Q: The target is the bacterial N-acetyltransferase GCN5, with this sequence: MQIRKAQPQDCEAIVFGNCAMALETENKKLDKKRVTKGVKALLNDESKGFYIVAEENGEVIGQLMITYEWSDWRNGTFWWIQSVYIAKEHRRKGVYTRLYAYIREKCQEHNVCGIRLYVDKNNVNARQTYEKLGMEFSHYDFMEEDFVL

The starting minibinder is: VNLNLDVSGLDGLSDDELQRELAEAAEELYAAYEAVMSGSGERGEVVEELIELADDFFDYLAMLAQGSFRLSSDEYRELIAEARAIAALLRAQ

A: Every structure and every change in binding here is computed rather than measured.

Q: The first candidate puts isoleucine in place of the binder's Arg20, which has no lasting target contact, and asparagine in place of Ser68, which hydrogen-bonds to the backbone of target Val84. True or false: it is predicted to bind less tightly than the starting design.

A: True, so the starting design remains the running best. Asn68 keeps the bond and presses against Val84, but binder Asp59 loses its bond to the backbone of target Tyr96. That loss may matter, though neither substitution can be singled out.

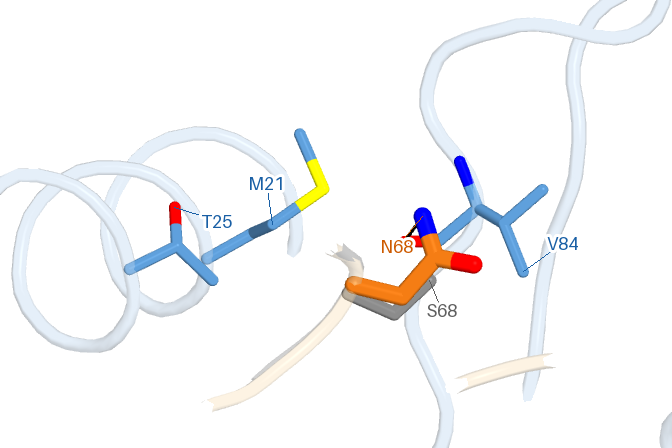
Asparagine in place of Ser68 near target Met21, Thr25 and Val84, with the old side chain gray, the new one orange and target residues blue. Only one of the repeated predictions is pictured each time, with dashes for its possible hydrogen bonds; the text counts only contacts that most of the models share.

Q: Next come glutamine in place of Arg20, leucine in place of Phe69 and isoleucine in place of Glu75. Only Phe69 has a steady contact, with target Arg91. Should these go into affinity maturation?

A: No; they seem to undermine predicted binding severely. The model cannot place this binder reliably, so there are no contacts to explain why.

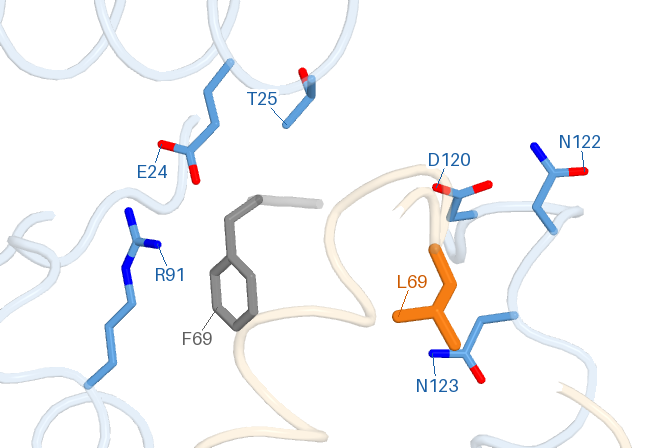
Leucine in place of Phe69, overlaid on the earlier pose, near target Glu24, Thr25 and Arg91.

Q: Take glutamine in place of both Asp56 and Ala62, and tryptophan in place of Glu75. Asp56 lies against target Arg92, Ala62 against target Tyr96 and Thr129, and Glu75 is free of the target. Is this a gain-of-binding candidate?

A: No, it shows a large predicted loss, and its position on the target is uncertain. A polar amide may suit the largely hydrophobic surroundings of position 62 poorly, but that is conjecture.

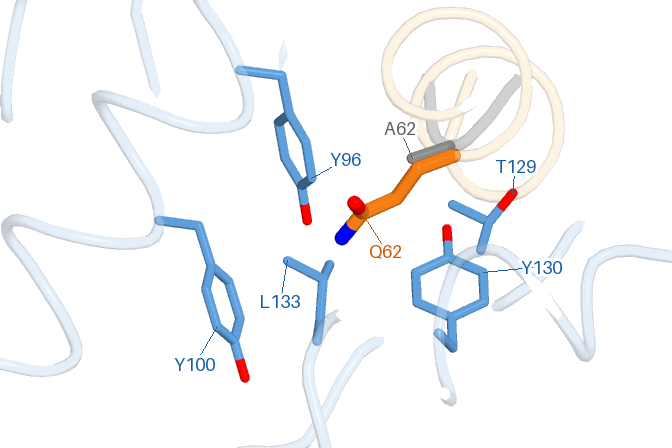
Glutamine in place of Ala62, overlaid on the earlier pose, near target Tyr96, Thr129, Tyr130 and Leu133.

Q: Suppose lysine goes in place of Ala62, leucine in place of Phe69, and glycine in place of Glu82, which forms a salt bridge with target Arg92. Does that weaken the interaction?

A: Yes, it is predicted to. Lys62 reaches further, to target Tyr130 and Leu133, and hydrogen-bonds to Thr97, while Leu69 still meets Arg91. But the Arg92 salt bridge goes, and binder Tyr33, Asp55 and Phe58 all release target Lys132. Those losses, or partly burying a charge, may outweigh the added reach.

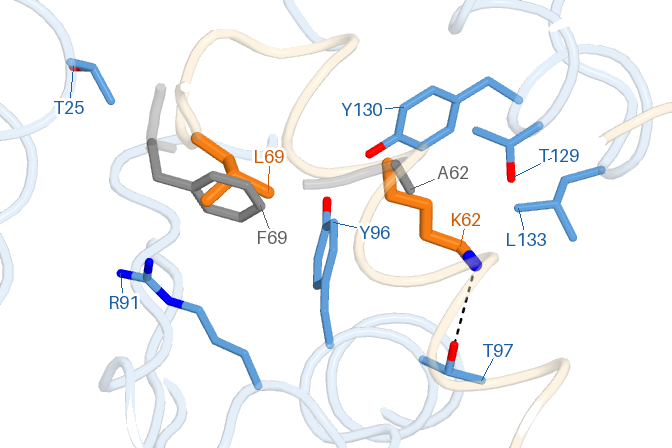
Lysine in place of Ala62 and leucine in place of Phe69, with target Arg91, Tyr96, Thr97, Tyr130 and Leu133.

Q: What about leucine in place of Ala62, valine in place of Phe69, and aspartate in place of Glu27, which grazes target Gln128? Do they improve binding, or are they a liability?

A: They improve predicted binding, and this becomes the running best. Leu62 nestles among target Tyr96, Thr129, Tyr130 and Leu133, with a backbone hydrogen bond to Tyr130. Val69 keeps the Arg91 contact, Asp27 stays marginal, and binder Ser68 trades its bond to target Val84 for packing. Filling a hydrophobic pocket with an uncharged side chain is a plausible reason, although the three substitutions share the credit.

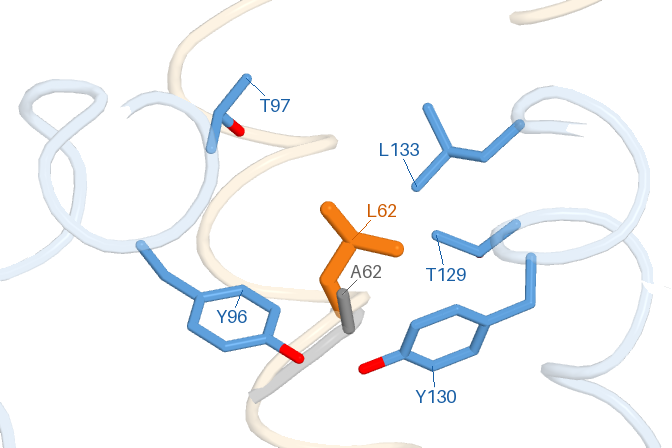
Leucine in place of Ala62 among target Tyr96, Thr97, Thr129, Tyr130 and Leu133.

Q: Rate alanine in place of Glu34, proline in place of Tyr60 and valine in place of Leu61. On the target, Glu34 pairs with Lys132, Tyr60 rests on Arg91 and Arg92, and Leu61 touches Ala126.

A: Most likely very harmful, by the prediction. The salt bridge disappears, Pro60 retains only Arg92, and Val61 shifts to target Thr129. Proline lacks the backbone NH that a helix needs, so it may distort the binder's second helix, which carries most of the interface.

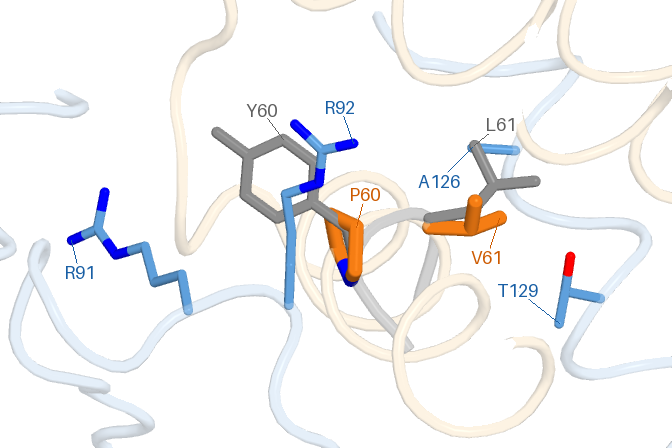
Proline in place of Tyr60 and valine in place of Leu61, with target Arg91, Arg92, Ala126 and Thr129.

Q: Now glutamine goes in place of Ala65 and asparagine in place of Gly67. Ala65 sits against target Ala126 and Tyr130 and bonds backbone to backbone with Asp120, while Gly67 brushes Thr25 and Asp120. True or false: predicted binding is weaker than for the running best.

A: True, and by a wide margin. Gln65 bonds to the backbones of target Asn123 and Ala126, and Asn67 to that of Val84. However, the Asp120 bond vanishes, and binder Ser68 and Val69 lose their packing. This turn may need small residues to lie close to the target.

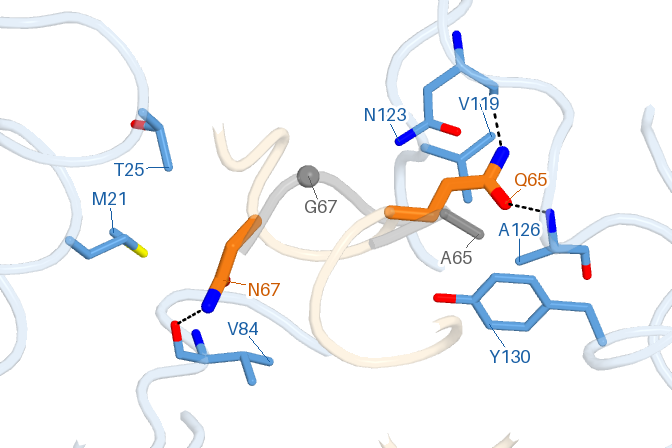
Glutamine in place of Ala65 and asparagine in place of Gly67, near target Val84, Asn123, Ala126 and Tyr130.

Q: Should tyrosine in place of Asp27, valine in place of Leu64 and isoleucine in place of Glu82 go into affinity maturation? Asp27 skims target Gln128, Leu64 touches and hydrogen-bonds to Asn123, and Glu82 pairs with Arg92.

A: They are optional; predicted binding seems unaffected, and the running best stays. All three new residues make only glancing contact. Binder Glu78 takes over the salt bridge to Arg92, which may cushion the loss of Glu82.

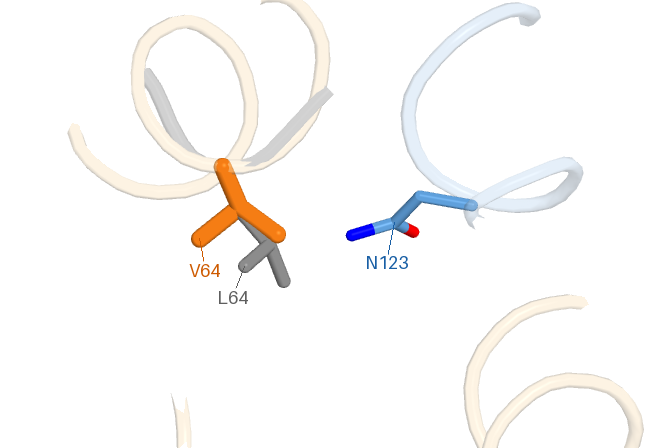
Valine in place of Leu64 beside target Asn123.

Q: Consider methionine in place of Leu22, which has no steady contact, and asparagine in place of Asp56, which leans on target Arg92. Does this count as a gain-of-binding candidate?

A: Yes, it is predicted to gain binding, and both carry forward. Asn56 keeps the packing and adds a hydrogen bond to the backbone of Arg92, perhaps because an amide can donate to a carbonyl where aspartate cannot. Met22 makes no steady contact, though binder Ala23 gains a bond to target Gln128.

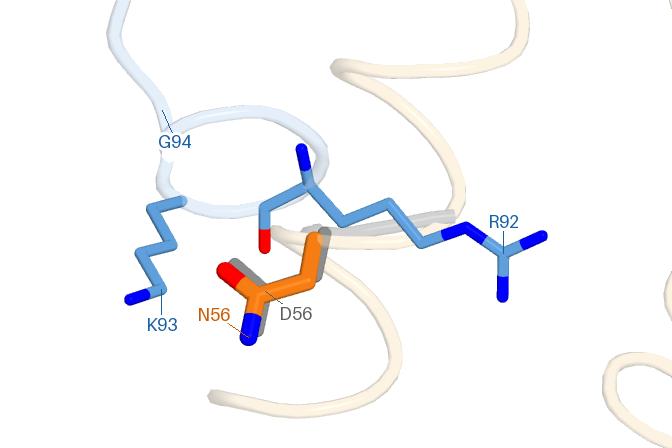
Asparagine in place of Asp56 beside target Arg92, Lys93 and Gly94.

Q: Here we have valine in place of Leu71, threonine in place of Tyr76 and serine in place of Ala88. Of these, only Tyr76 even grazes the target, at Asn123. Do they weaken the interaction?

A: No, the modelled interaction tightens, making this the running best. None of the new residues holds a target contact, and binder Gln19 loses its bond to target Asn122. The contacts do not explain the gain.

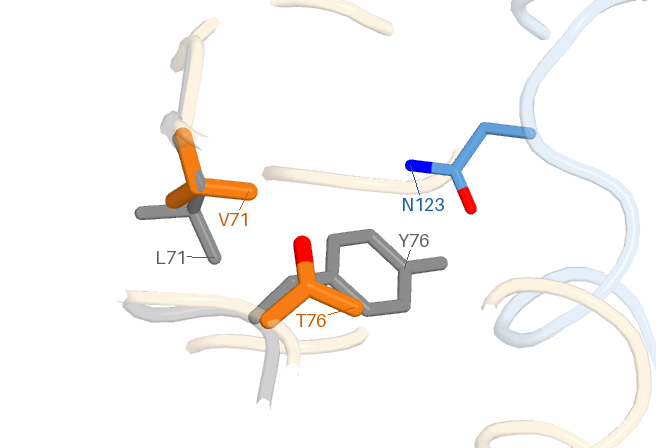
Threonine in place of Tyr76 and valine in place of Leu71, with target Asn123.

Q: Is phenylalanine in place of Leu62, with histidine in place of Leu64, an improvement or a liability? Leu62 fills the pocket by target Tyr96 and Tyr130, and Leu64 bonds through its backbone to Asn123.

A: It is a predicted liability. Phe62 stays in the pocket but no longer packs against Tyr130, and binder Gln66 leaves target Val84 for Tyr96. His64 keeps its bond and adds contact with Asn123. A rigid ring may fit the pocket less well than leucine, though His64 could be responsible.

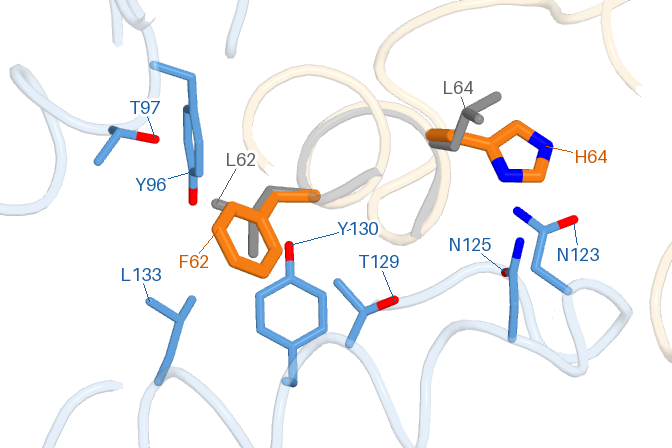
Phenylalanine in place of Leu62 and histidine in place of Leu64, near target Tyr96, Asn123, Tyr130 and Leu133.

Q: Rate leucine in place of Met22, which just brushes target Asn125, and alanine in place of Ser68, which rests on target Val84.

A: Most likely neutral in predicted binding, so neither is kept. Leu22 has no steady contact, and Ala68 still meets Val84, suggesting that the serine hydroxyl is dispensable. Undoing Met22 at no apparent cost also hints that Asn56 drove the earlier gain.

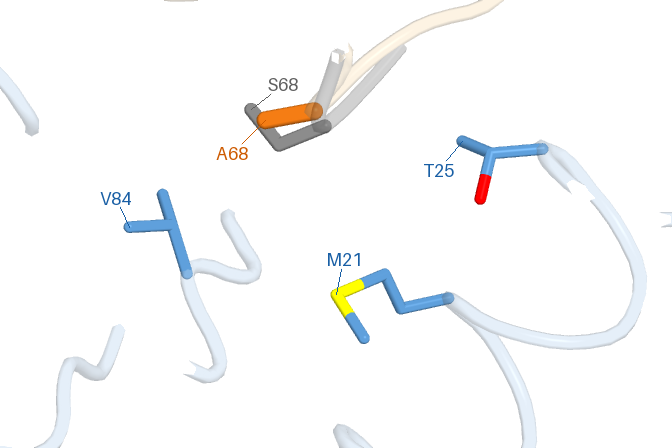
Alanine in place of Ser68 near target Met21, Thr25 and Val84.

Q: With the same contacts to target Asn123 and Val84 at stake, put alanine in place of Leu64 and glutamate in place of Ser68. True or false: this is expected to bind less tightly than the running best.

A: True, much less tightly. Both positions keep their contacts, but binder Ala65 comes away from target Ala126, and binder Gln66 from Val84. Position 68 may prefer a small residue, since alanine is tolerated while asparagine and glutamate both appear in poorer candidates.

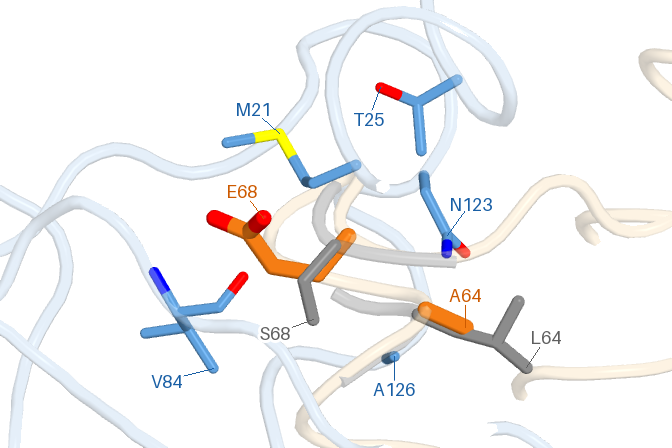
Glutamate in place of Ser68 and alanine in place of Leu64, near target Val84, Asn123 and Ala126.

Q: Should affinity maturation include leucine in place of Tyr30, which lies on target Lys132, and tyrosine in place of Leu64, the partner of target Asn123?

A: No; predicted binding falls sharply. Leu30 moves to target Gln128 and Glu131, and Tyr64 adds a bond to Asn123. Meanwhile binder Leu62 loses its bond to target Tyr130, and binder Gln66 loses Val84 and Tyr130. The new contacts may come at the expense of the central helix's fit.

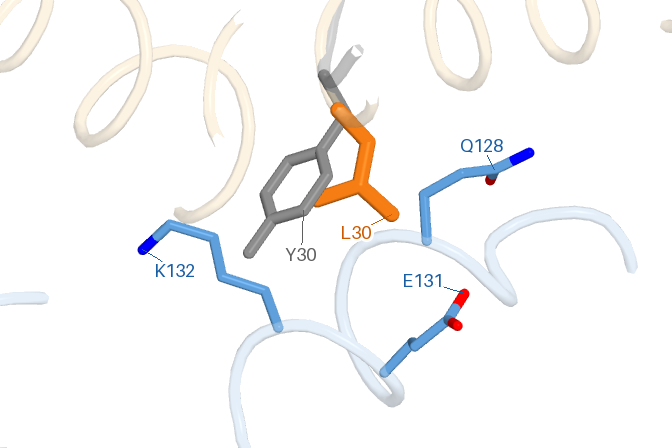
Leucine in place of Tyr30 near target Gln128, Glu131 and Lys132.

Q: Would tryptophan in place of Leu61 and phenylalanine in place of Leu79 make a gain-of-binding candidate? These leucines only skim target Thr129 and Arg92, respectively.

A: No, the computed loss is large. Trp61 covers target Ala126 and hydrogen-bonds to Thr129, and Phe79 settles on Arg92, yet binder Gln66 again leaves Val84 and Tyr130. The bulky rings may disturb how the binder's helices sit.

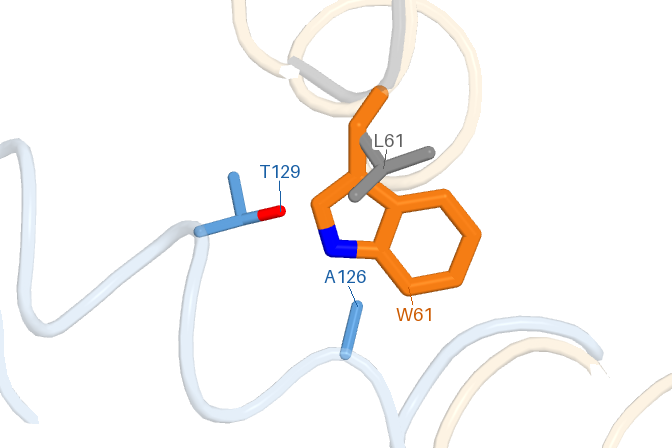
Tryptophan in place of Leu61 beside target Ala126 and Thr129.

Q: At those same lightly touching positions, does valine in place of Leu61, with glycine in place of Leu79, weaken the interaction?

A: Yes, greatly, in the prediction. Val61 touches target Ala126, Gly79 has no steady contact, and binder Tyr60 loses target Arg91. Since both larger and smaller pairs fare badly, one or both leucines may support the binder's own fold.

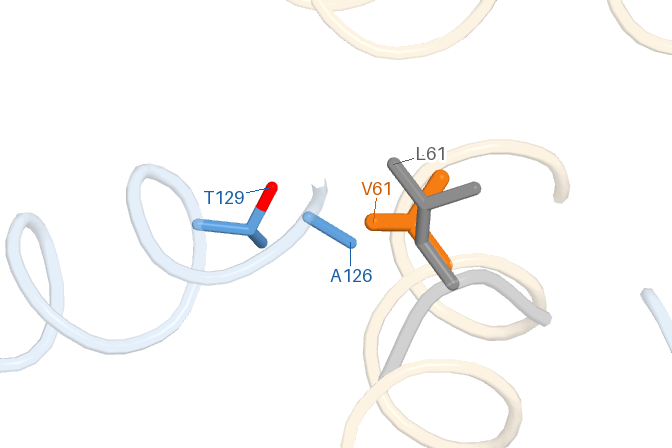
Valine in place of Leu61 beside target Ala126 and Thr129.

Q: Take histidine in place of both Ala26 and Ala65, and tryptophan in place of Gln66. Ala26 grazes target Asn125 and Gln128, Ala65 holds the Asp120 backbone bond, and Gln66 touches Val84 and Tyr130. Do these improve binding, or are they a liability?

A: They are a serious predicted liability. His26 bonds to target Thr129, and Trp66 spreads over Ile81, Gln82, Val84, Tyr96 and Leu117. But His65 loses the Asp120 bond, as Gln65 does, and binder Met63 leaves Tyr96. Crowding may keep the helix from seating closely.

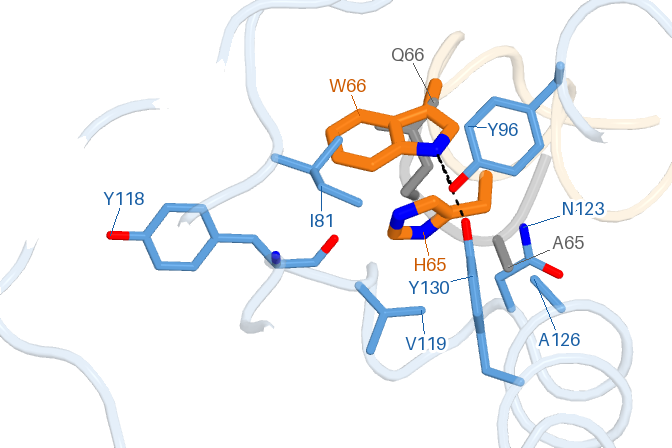
Tryptophan in place of Gln66 and histidine in place of Ala65, near target Ile81, Tyr96, Ala126 and Tyr130.

Q: Which design comes out best overall?

A: The one carrying Met22, Asp27, Asn56, Leu62, Val69, Val71, Thr76 and Ser88. It has a confidently modelled interface and is predicted to bind far better than the start: VNLNLDVSGLDGLSDDELQREMAEAADELYAAYEAVMSGSGERGEVVEELIELADNFFDYLLMLAQGSVRVSSDETRELIAEARAIASLLRAQ

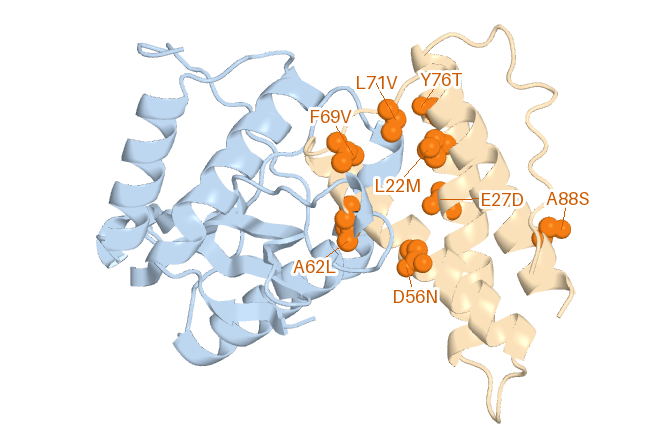
The final complex, with the target pale blue, the binder pale orange and side chains that differ from the start as orange spheres.

Q: What does this target want from a binder?

A: The predictions favor a closely seated second helix. Binder position 62 suits a medium aliphatic side chain, leucine, among target Tyr96, Thr129, Tyr130 and Leu133, with Met63 alongside on target Ile86 and Tyr96. Binder Asn56 and Asp59 supply polar groups for the target's backbone, at Arg92 and at Gly94, Tyr96 and Thr97 respectively. Binder Tyr60 lies on target Arg91 and Arg92, with a binder acid nearby to pair with Arg92.

They also favor alanine at binder position 65, preserving the bond to target Asp120, then Gln66 and a small residue at 68 against target Val84, and Val69 on target Arg91. They disfavor proline in the central helix, polar or aromatic residues at 62, bulk at 65 to 68, and replacing binder Leu61 and Leu79. These preferences are inferred from grouped substitutions, but repeatedly, extra contacts fail to improve predicted binding when the central ones are lost.